Designing a minibinder against a bacterial Knr4/Smi1-like domain-containing protein

Target sequence: MPHFDPTLIENVRSHPDSEELLPGAMPASLTSVESSIAHKLPSSFKEFLTQINGGVMGSIRLFGVARGDYFDLAEKQNEYGAFIPPIKAGMMIPFASDWGGGLYCFDTYHPSQDGEYPIWYWNHEYSEEPADAPYVWSQIETDFAAFMRAQFTNENDG

Starting binder sequence: MEELKERLKKLKEFWKEFKFLADEDWEEFKKLFKELFGIDDDDDDDKDFSKADIWNFMEREFIKIQKELNK

Predicted complex (target, then binder):
Amino acid sequence: MPHFDPTLIENVRSHPDSEELLPGAMPASLTSVESSIAHKLPSSFKEFLTQINGGVMGSIRLFGVARGDYFDLAEKQNEYGAFIPPIKAGMMIPFASDWGGGLYCFDTYHPSQDGEYPIWYWNHEYSEEPADAPYVWSQIETDFAAFMRAQFTNENDG
Amino acid sequence: MEELKERLKKLKEFWKEFKFLADEDWEEFKKLFKELFGIDDDDDDDKDFSKADIWNFMEREFIKIQKELNK
């Protein structure tokens, strides 16, 4: 079963604030990035990236794979891992940012039986605090599909 | 070291308000950005920063400062 209703994909593509969206990623690129980061990405995220390979979409800036620009997921993990120990360790994999500089990350240490990950938010305002301070990281969604539905679903019959 | 921490503090304060300020008055927002980062061009050159340009510049600066502070 697909993780995303076609209406959600259309909402992303037609959103007035959507910019720099790339066409869907090739399956080989998804496999290659998983090897590069030494972790599996959740099926829901990979499914989404086969439709839209990252970019600005509403209130989030979604990373993609093999983009060769500042939306590249592997590059973001490398850059932020230099000073965020949970990201360097691969426990947290950043997959998007908000407009204020915070990061949305997959928690790879708590996979569901389906291989989906809880969604955590890293608050950049506390970037100088110890990584284990309780206000630096906040769990915000159960998985990527729930996260995207919260961002792009305005229908009440859902 | 204190200069970097002060610069980081100002960057975070501006970044927190990024979407609100950019949506409120785009031309004024660009002026504030240029003042904050010392892009002093009273020549009115035609370099027209996009929202993405400014956001990405701020991200690069944030990461740069954080790497330096964590050496």
């Amino acid at each position: 079963m697909p993780h995303f209703d076609p209406t959600l994909i259309e909402n992303v593509r037609s959103h007035p604030d959507s910019e720099e969206l790339l066409p869907g990623a090739m399956p080989a690129s998804l496999t290659s990035v998983e090897s590069s980061i030494a972790h599996k990405l959740p099926s829901s995220f990979k499914e989404f990236l086969t439709q839209i390979n990252g970019g600005v979409m509403g209130s989030i800036r979604l990373f993609g794979v093999a983009r060769g620009d500042y939306f590249d997921l592997a590059e973001k993990q490398n850059e932020y891992g230099a000073f965020i120990p949970p990201i360097k360790a691969g426990m947290m994999i950043p997959f998007a940012s908000d407009w204020g500089g915070g990061l949305y990350c997959f928690d790879t240490y708590h996979p569901s039986q389906d291989g989906e990950y809880p969604i955590w938010y890293w608050n950049h305002e506390y970037s100088e605090e110890p990584a284990d301070a309780p206000y630096v990281w906040s769990q915000i969604e159960t998985d990527f599909a729930a996260f995207m539905r919260a961002q792009f679903t305005n229908e009440n019959d859902g | 070291m204190e200069e970097l921490k002060e610069r980081l503090k100002k960057l975070k304060e501006f970044w927190k308000e990024f979407k609100f300020l950019a949506d409120e008055d785009w031309e004024e927002f660009k002026k504030l950005f240029k003042e904050l980062f010392g892009i002093d061009d009273d020549d009115d050159d035609d370099k027209d920063f996009s929202k993405a340009d400014i956001w990405n510049f701020m991200e690069r600066e944030f990461i740069k400062i954080q790497k330096e502070l964590n050496k």

All structures and binding outcomes here are computed from models of the complex, not measured.

Trial 1. With the starting binder as the baseline, should Lys5→Leu, Glu59→Phe, Phe62→Tyr and Ile63→Val weaken binding? Prediction: Yes, greatly. In the baseline, binder Glu59 on helix 3 forms a salt bridge with target Lys76 and a hydrogen bond with Tyr80, while binder Phe62 and Ile63 rest against target Phe83. Phenylalanine can make neither polar bond, which may matter, but the variant has no reliable placement to inspect.

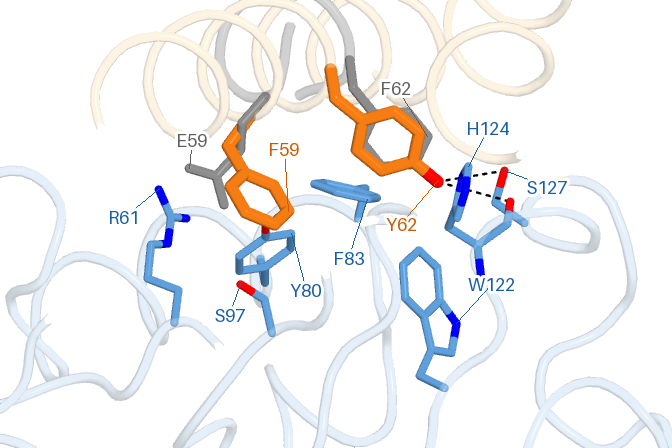
Phe62→Tyr and Glu59→Phe near target Tyr80, Phe83 and Trp122, with old side chains gray, new ones orange and target residues blue. The close-ups each come from a single predicted structure, whose polar contacts are dashed; the text follows the consensus of the predictions, so the two can differ.

Trial 2. Is the combination of Lys19→Pro, Glu59→Lys, Lys67→Asp and Leu69→Ala affinity-enhancing, affinity-reducing or neutral? Prediction: Strongly affinity-reducing. No convincing complex emerges. A lysine at binder position 59 would face the like charge of target Lys76, and proline could distort helix 1 where binder Lys19 meets target Trp99.

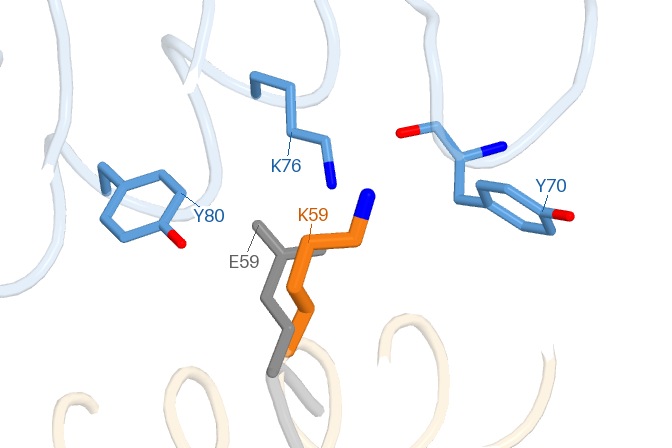
Glu59→Lys, laid onto the baseline pose, with target Tyr70, Lys76 and Tyr80.

Trial 3. Can Phe18→Tyr, Lys51→Glu, Trp55→Ile and Leu69→Trp be regarded as beneficial? Prediction: No, they are highly detrimental. Binder Trp55 lies against target Arg61, Ser97 and Trp99 and hydrogen-bonds to the Trp99 backbone; isoleucine gives up that bond and the Ser97 contact. Binder Tyr18 loses hold of target Trp99, and binder Glu51 brings negative charge close to target Glu19. Any of these could contribute.

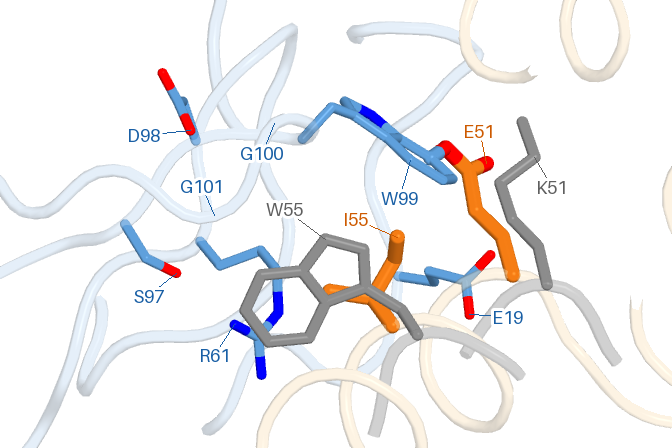
Trp55→Ile and Lys51→Glu with target Glu19, Arg61, Ser97 and Trp99.

Trial 4. Assume Lys12→Leu, Trp55→Ile, Asn56→Trp and Ile63→Val are introduced. Does binding drop? Prediction: Yes, steeply. The model cannot settle on a pose. Binder Lys12 on helix 1 normally hydrogen-bonds to target Ser127 and the Glu125 backbone, and binder Asn56 to target Arg61. The replacements are probably too greasy for these polar partners.

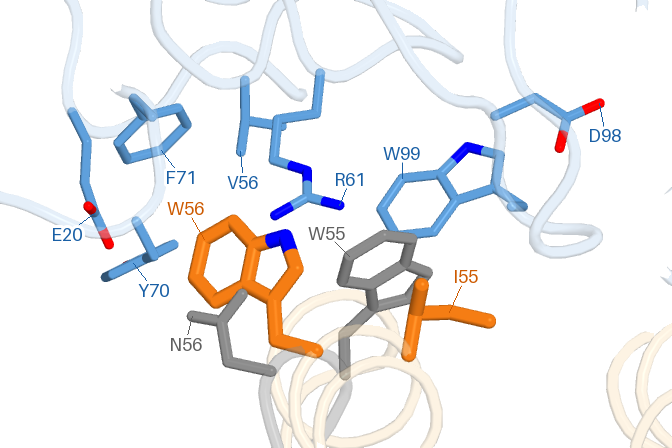
Trp55→Ile and Asn56→Trp with target Arg61, Tyr70 and Trp99.

Trial 5. Should a binder carrying Leu8→Ala, Phe18→Asn, Lys67→Glu and Leu69→Val bind worse than the baseline? Prediction: Yes, worse. Binder Leu8, Phe18 and Lys67 touch target Glu128, Trp99 and Ala82 respectively, but none of the replacements keeps a lasting contact. The salt bridge from binder Lys16 to target Glu125 also disappears, suggesting that trimming the rim loosens other interactions.

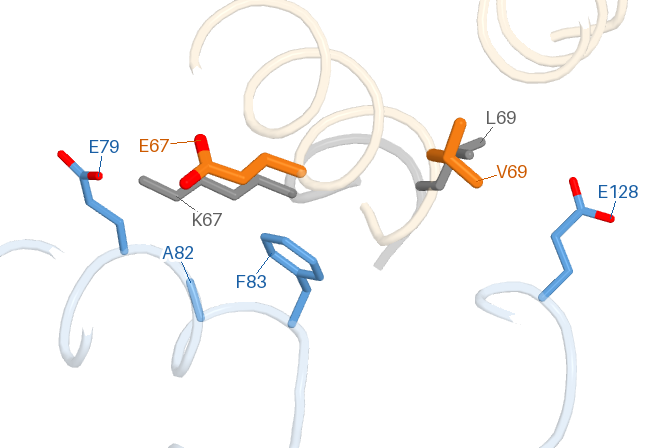
Lys67→Glu and Leu69→Val with target Glu79, Ala82, Phe83 and Glu128.

Trial 6. How would you classify the effect on affinity of Leu8→Lys, Lys51→Val, Ile63→Ala and Lys67→Phe? Prediction: Strongly affinity-reducing. Binder Ile63 covers target Glu79, Tyr80 and Phe83, and binder Lys51 leans on target Trp99. Shorter side chains might leave gaps at both sites, though the variant's position is too uncertain to tell.

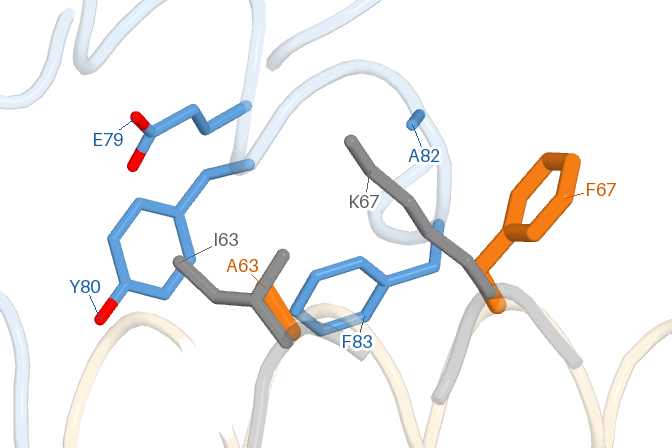
Ile63→Ala and Lys67→Phe with target Glu79, Tyr80, Ala82 and Phe83.

Trial 7. Do Lys51→Trp, Asn56→Phe, Glu59→Leu and Gln66→Asp help the binder engage the target? Prediction: No, they are very harmful. No dependable pose is found. Nonpolar residues at binder positions 56 and 59 cannot bond to target Arg61 and Lys76. Binder Gln66 hydrogen-bonds to target Ser127, and a shorter, acidic aspartate may be unwelcome so near target Glu128.

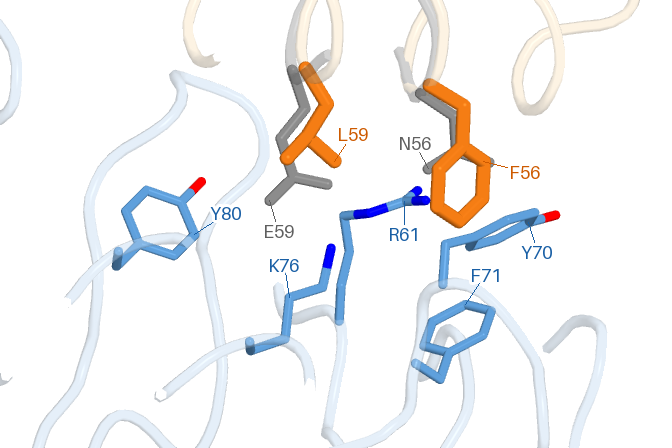
Asn56→Phe and Glu59→Leu, laid onto the baseline pose, with target Arg61, Tyr70, Lys76 and Tyr80.

Trial 8. Suppose Phe20→Asp, Lys51→Arg, Ala52→Asn and Trp55→Tyr are introduced. Does binding drop? Prediction: No, it rises. Binder Ala52 only grazes target Glu20, whereas Asn52 hydrogen-bonds to target Glu19, Glu20 and Arg61. Binder Tyr55 keeps a ring against target Arg61 and Trp99, trading tryptophan's backbone bond for bonds to Ser97 and the Asp98 backbone. Binder Arg51 stays on target Trp99, and binder position 20 remains outside the interface. The new hydrogen bonds plausibly explain the gain, though no swap is tested alone. This variant becomes the baseline.

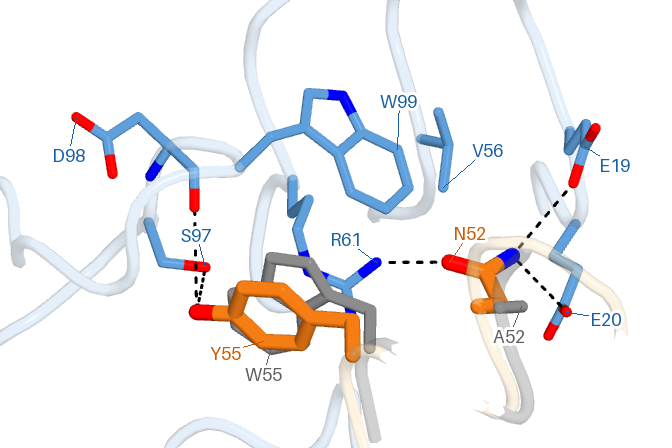
Trp55→Tyr and Ala52→Asn with target Glu19, Glu20, Arg61, Ser97 and Asp98.

Trial 9. Should Lys16→Val, Arg51→Lys, Glu59→Leu and Lys67→Glu make binding worse than the baseline's? Prediction: Yes, far worse. Valine and leucine cannot form the salt bridges from binder Lys16 to target Glu125 and from binder Glu59 to target Lys76. Losing these anchors on separate helices may be why no credible complex forms.

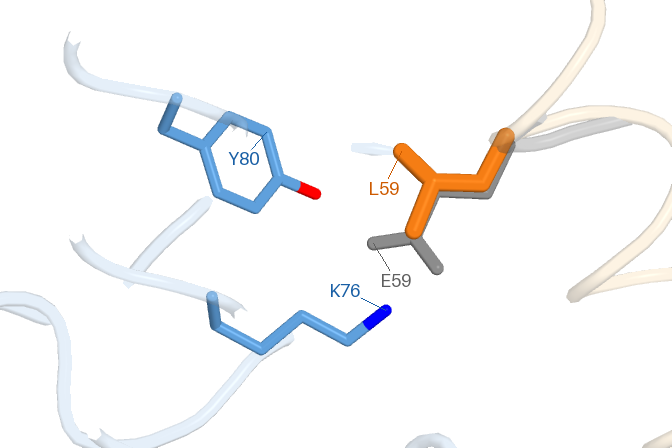
Glu59→Leu with target Lys76 and Tyr80.

Trial 10. Is the set Trp15→Leu, Asn52→Gln, Tyr55→Ile and Ile63→Tyr affinity-enhancing, affinity-reducing or neutral? Prediction: Strongly affinity-reducing. Binder Trp15 lies over target Gly100, Gly101 and His124, with binder Tyr55 also reaching Gly101. Glycines leave the backbone exposed, a surface that flat rings probably cover better than branched chains do. The variant's placement is unresolved, so this remains an inference.

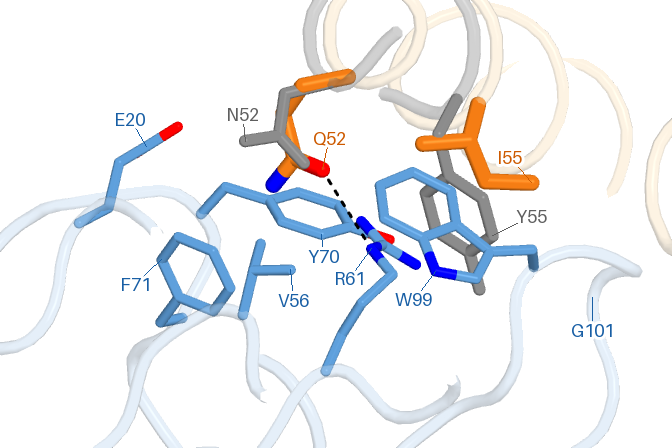
Asn52→Gln and Tyr55→Ile with target Glu20, Arg61, Trp99 and Gly101.

Trial 11. Can Leu8→Phe, Phe18→His, Glu59→Lys and Phe62→Met be counted as beneficial? Prediction: No, they are highly detrimental. The model finds no trustworthy arrangement. Binder Phe62 sits among the rings of target Phe83, Trp122 and His124, where flexible methionine may fit less snugly. The charge reversal facing target Lys76 is another suspect.

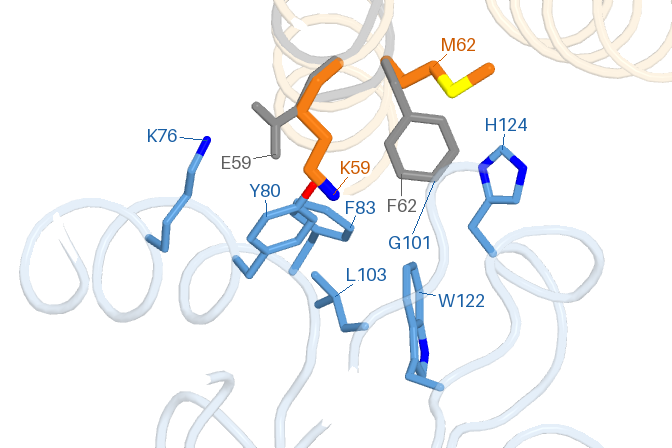
Phe62→Met and Glu59→Lys, laid onto the baseline pose, with target Lys76, Tyr80, Phe83, Trp122 and His124.

Trial 12. With Lys12→Leu, Arg51→Lys, Tyr55→Val and Gln66→Met in place, does binding drop? Prediction: Yes, it drops. Binder Leu12, Val55 and Met66 still touch target His124, Trp99 and Phe83 respectively, but the hydrogen bonds to target Ser97, Asp98, Glu125 and Ser127 are gone. Binder Lys51 only brushes target Trp99. Nonpolar contact appears to be a poor substitute for those bonds.

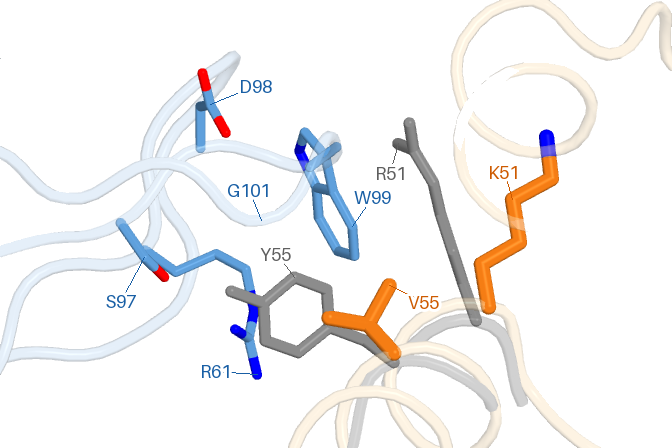
Tyr55→Val and Arg51→Lys with target Arg61, Ser97, Asp98 and Trp99.

Trial 13. Should the variant with Lys5→Arg, Trp15→Phe, Arg60→Glu and Gln66→Arg bind worse than the baseline? Prediction: No, it should bind better. Binder Arg5 forms a salt bridge with target Glu128, which lysine hardly reaches. Binder Glu60 turns an idle position into a hydrogen bond with target Tyr70, and binder Arg66 bonds to both the side chain and backbone of target Ser127. Binder Phe15 gives up tryptophan's bond to the target Trp99 backbone but still covers Gly100, Gly101 and His124. Elsewhere, binder Lys19 gains a salt bridge with target Asp98, which binder Tyr55 releases. Better charge pairing is a likely shared cause, and these swaps join the baseline.

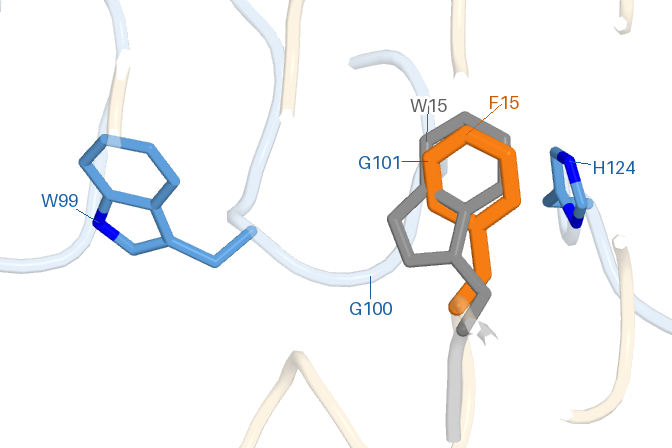
Trp15→Phe with target Trp99, Gly100, Gly101 and His124.

Trial 14. How should Leu8→Pro, Glu59→Asp, Ile63→Val and Arg66→Ile be classified for affinity? Prediction: Strongly affinity-reducing. No firm pose results. Proline may disrupt helix 1, and isoleucine cannot reproduce the bonds from binder Arg66 to target Ser127. The other swaps shorten the side chains facing target Tyr80.

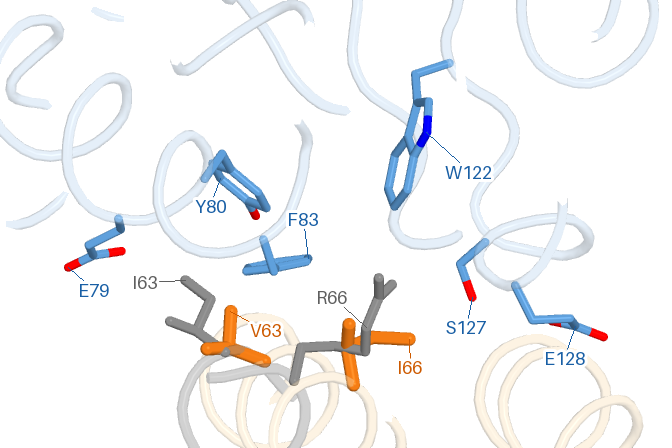
Arg66→Ile and Ile63→Val with target Tyr80, Phe83 and Ser127.

Trial 15. Are Lys12→Pro, Arg51→Tyr, Asn56→Met and Glu59→Lys good for engagement of the target? Prediction: No, they are very damaging. In this baseline, binder Lys12 bonds to the target Glu125 backbone and pairs with Glu128. Proline can do neither and tends to kink helices. With lysine again facing target Lys76, there are several possible reasons why the variant finds no clear seat.

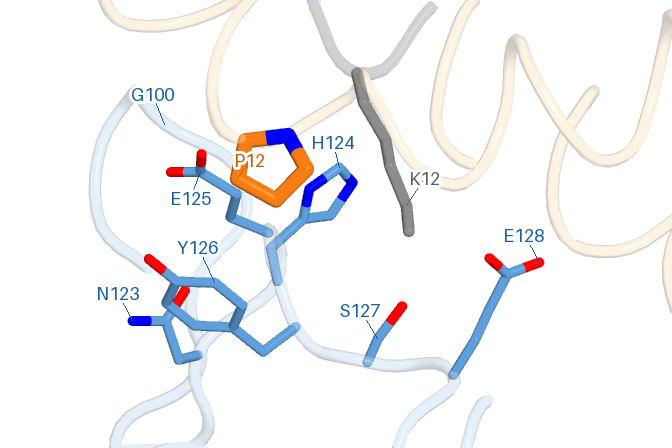
Lys12→Pro, laid onto the baseline pose, with target His124, Glu125, Ser127 and Glu128.

Trial 16. Assume Leu8→Met, Arg51→Tyr, Glu59→Asp and Arg66→Ala are made. Does binding fall? Prediction: Yes, it falls. Binder Asp59 keeps the bonds to target Lys76 and Tyr80 but no longer nestles against the Tyr80 ring. Binder Ala66 loses target Ser127, Met8 merely skims target Glu128, and Tyr51 stays on target Trp99. A shorter acid can apparently preserve the pairing at position 59, so the loss may owe something to the other swaps.

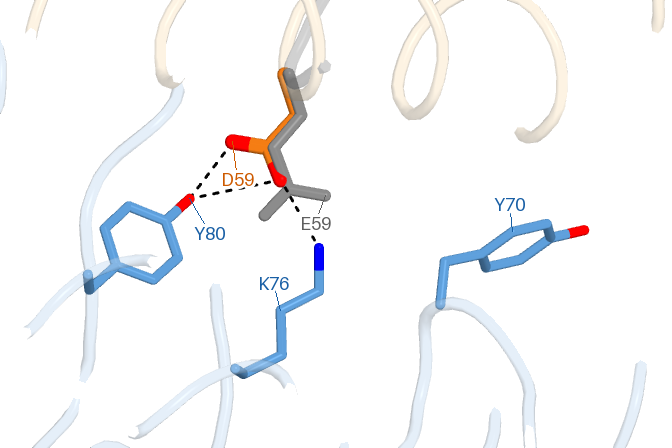
Glu59→Asp with target Tyr70, Lys76 and Tyr80.

Trial 17. Should Leu8→Val, Lys19→Met, Arg66→Ala and Lys67→Leu leave binding worse than the baseline's? Prediction: Yes, far worse. The baseline's salt bridges from binder Lys19 to target Asp98 and from binder Lys67 to target Glu79 vanish, as do the bonds from position 66 to target Ser127. The binder shifts, bringing its Val8 onto target Phe83 and pulling its Phe15 off target His124. These positive side chains may help hold it in register.

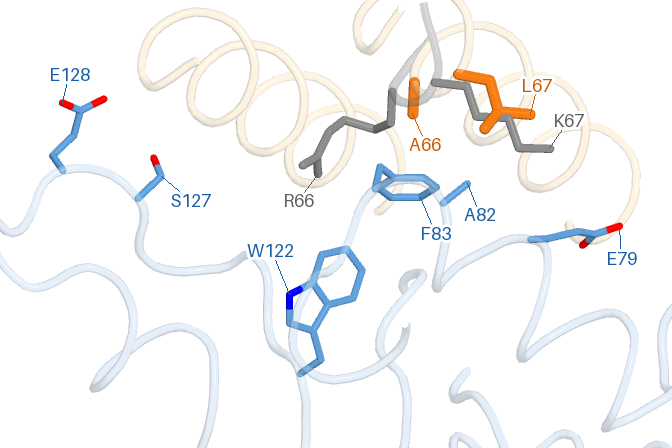
Arg66→Ala and Lys67→Leu with target Glu79, Ala82, Phe83 and Ser127.

Trial 18. Is the combination of Arg5→Asn, Leu8→Val, Tyr55→Ile and Arg66→Tyr affinity-enhancing, affinity-reducing or neutral? Prediction: Strongly affinity-reducing. Binder Tyr66 hydrogen-bonds to target Ser127 and Glu128, yet Asn5 loses the Glu128 salt bridge and Ile55 loses target Ser97 and Gly101. Salt bridges from binder Lys16 and Lys19 also break. Those losses seem to outweigh the new bonds, including those from binder Glu59 to target Arg61 and Ser97.

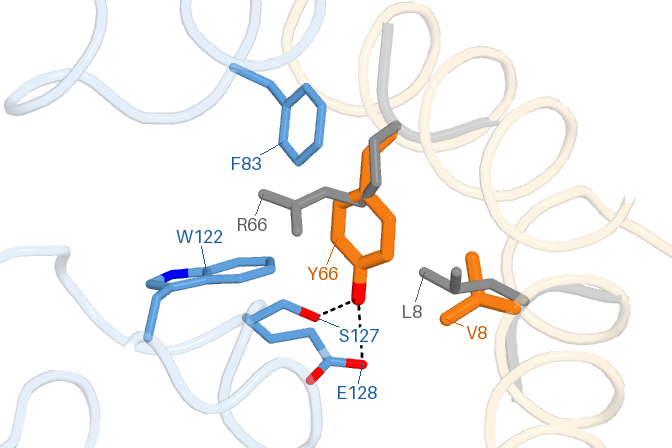
Arg66→Tyr and Leu8→Val with target Phe83, Ser127 and Glu128.

Trial 19. Can Phe15→Leu, Lys19→Arg, Tyr55→Phe and Ile63→Leu be regarded as beneficial? Prediction: No, they are highly detrimental. Binder Phe55 keeps its neighbors but lacks the hydroxyl that bonds to target Ser97. Binder Arg19 misses the salt bridge with target Asp98, Leu15 loses target Gly101, and Leu63 keeps isoleucine's partners. These modest changes only partly explain so large a fall.

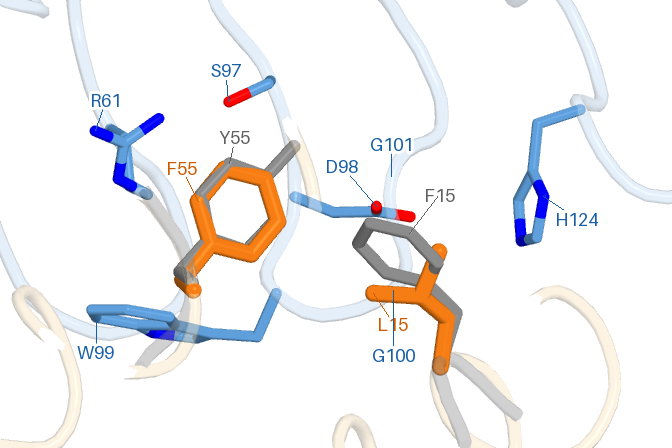
Tyr55→Phe and Phe15→Leu with target Ser97, Trp99, Gly101 and His124.

The best design is the trial 13 variant, which also carries the swaps from trial 8. It is predicted to bind far better than the starting binder, with a confidently modelled interface.

Final binder sequence: MEELRERLKKLKEFFKEFKDLADEDWEEFKKLFKELFGIDDDDDDDKDFSRNDIYNFMEEEFIKIRKELNK

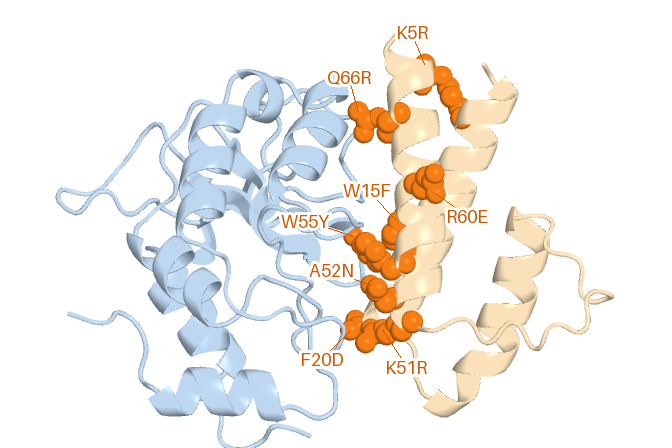
The final complex, with the target pale blue, the binder pale orange and side chains that differ from the start as orange spheres.

What does this target want? Because swaps come in groups, the evidence for any single position is indirect, but the predictions favor a largely aromatic center ringed by matched polar groups. That means binder Phe15 over target Gly100, Gly101 and His124, Phe18 and Arg51 against target Trp99, and Phe62 and Ile63 beside target Phe83. Position 55 appears to need a ring that can also hydrogen-bond, with tyrosine reaching target Ser97.

Around that center, the predictions favor positive side chains at binder positions 5, 12, 16, 19 and 67, facing target Glu128, Glu125, Asp98 and Glu79, along with arginine at 66 for target Ser127. They favor asparagines at 52 and 56 near target Arg61, glutamate at 59 for target Lys76 and Tyr80, and glutamate at 60 for target Tyr70. They disfavor prolines in helix 1, a positive or nonpolar residue at 59, smaller side chains at 63, and trading polar anchors for purely hydrophobic contact.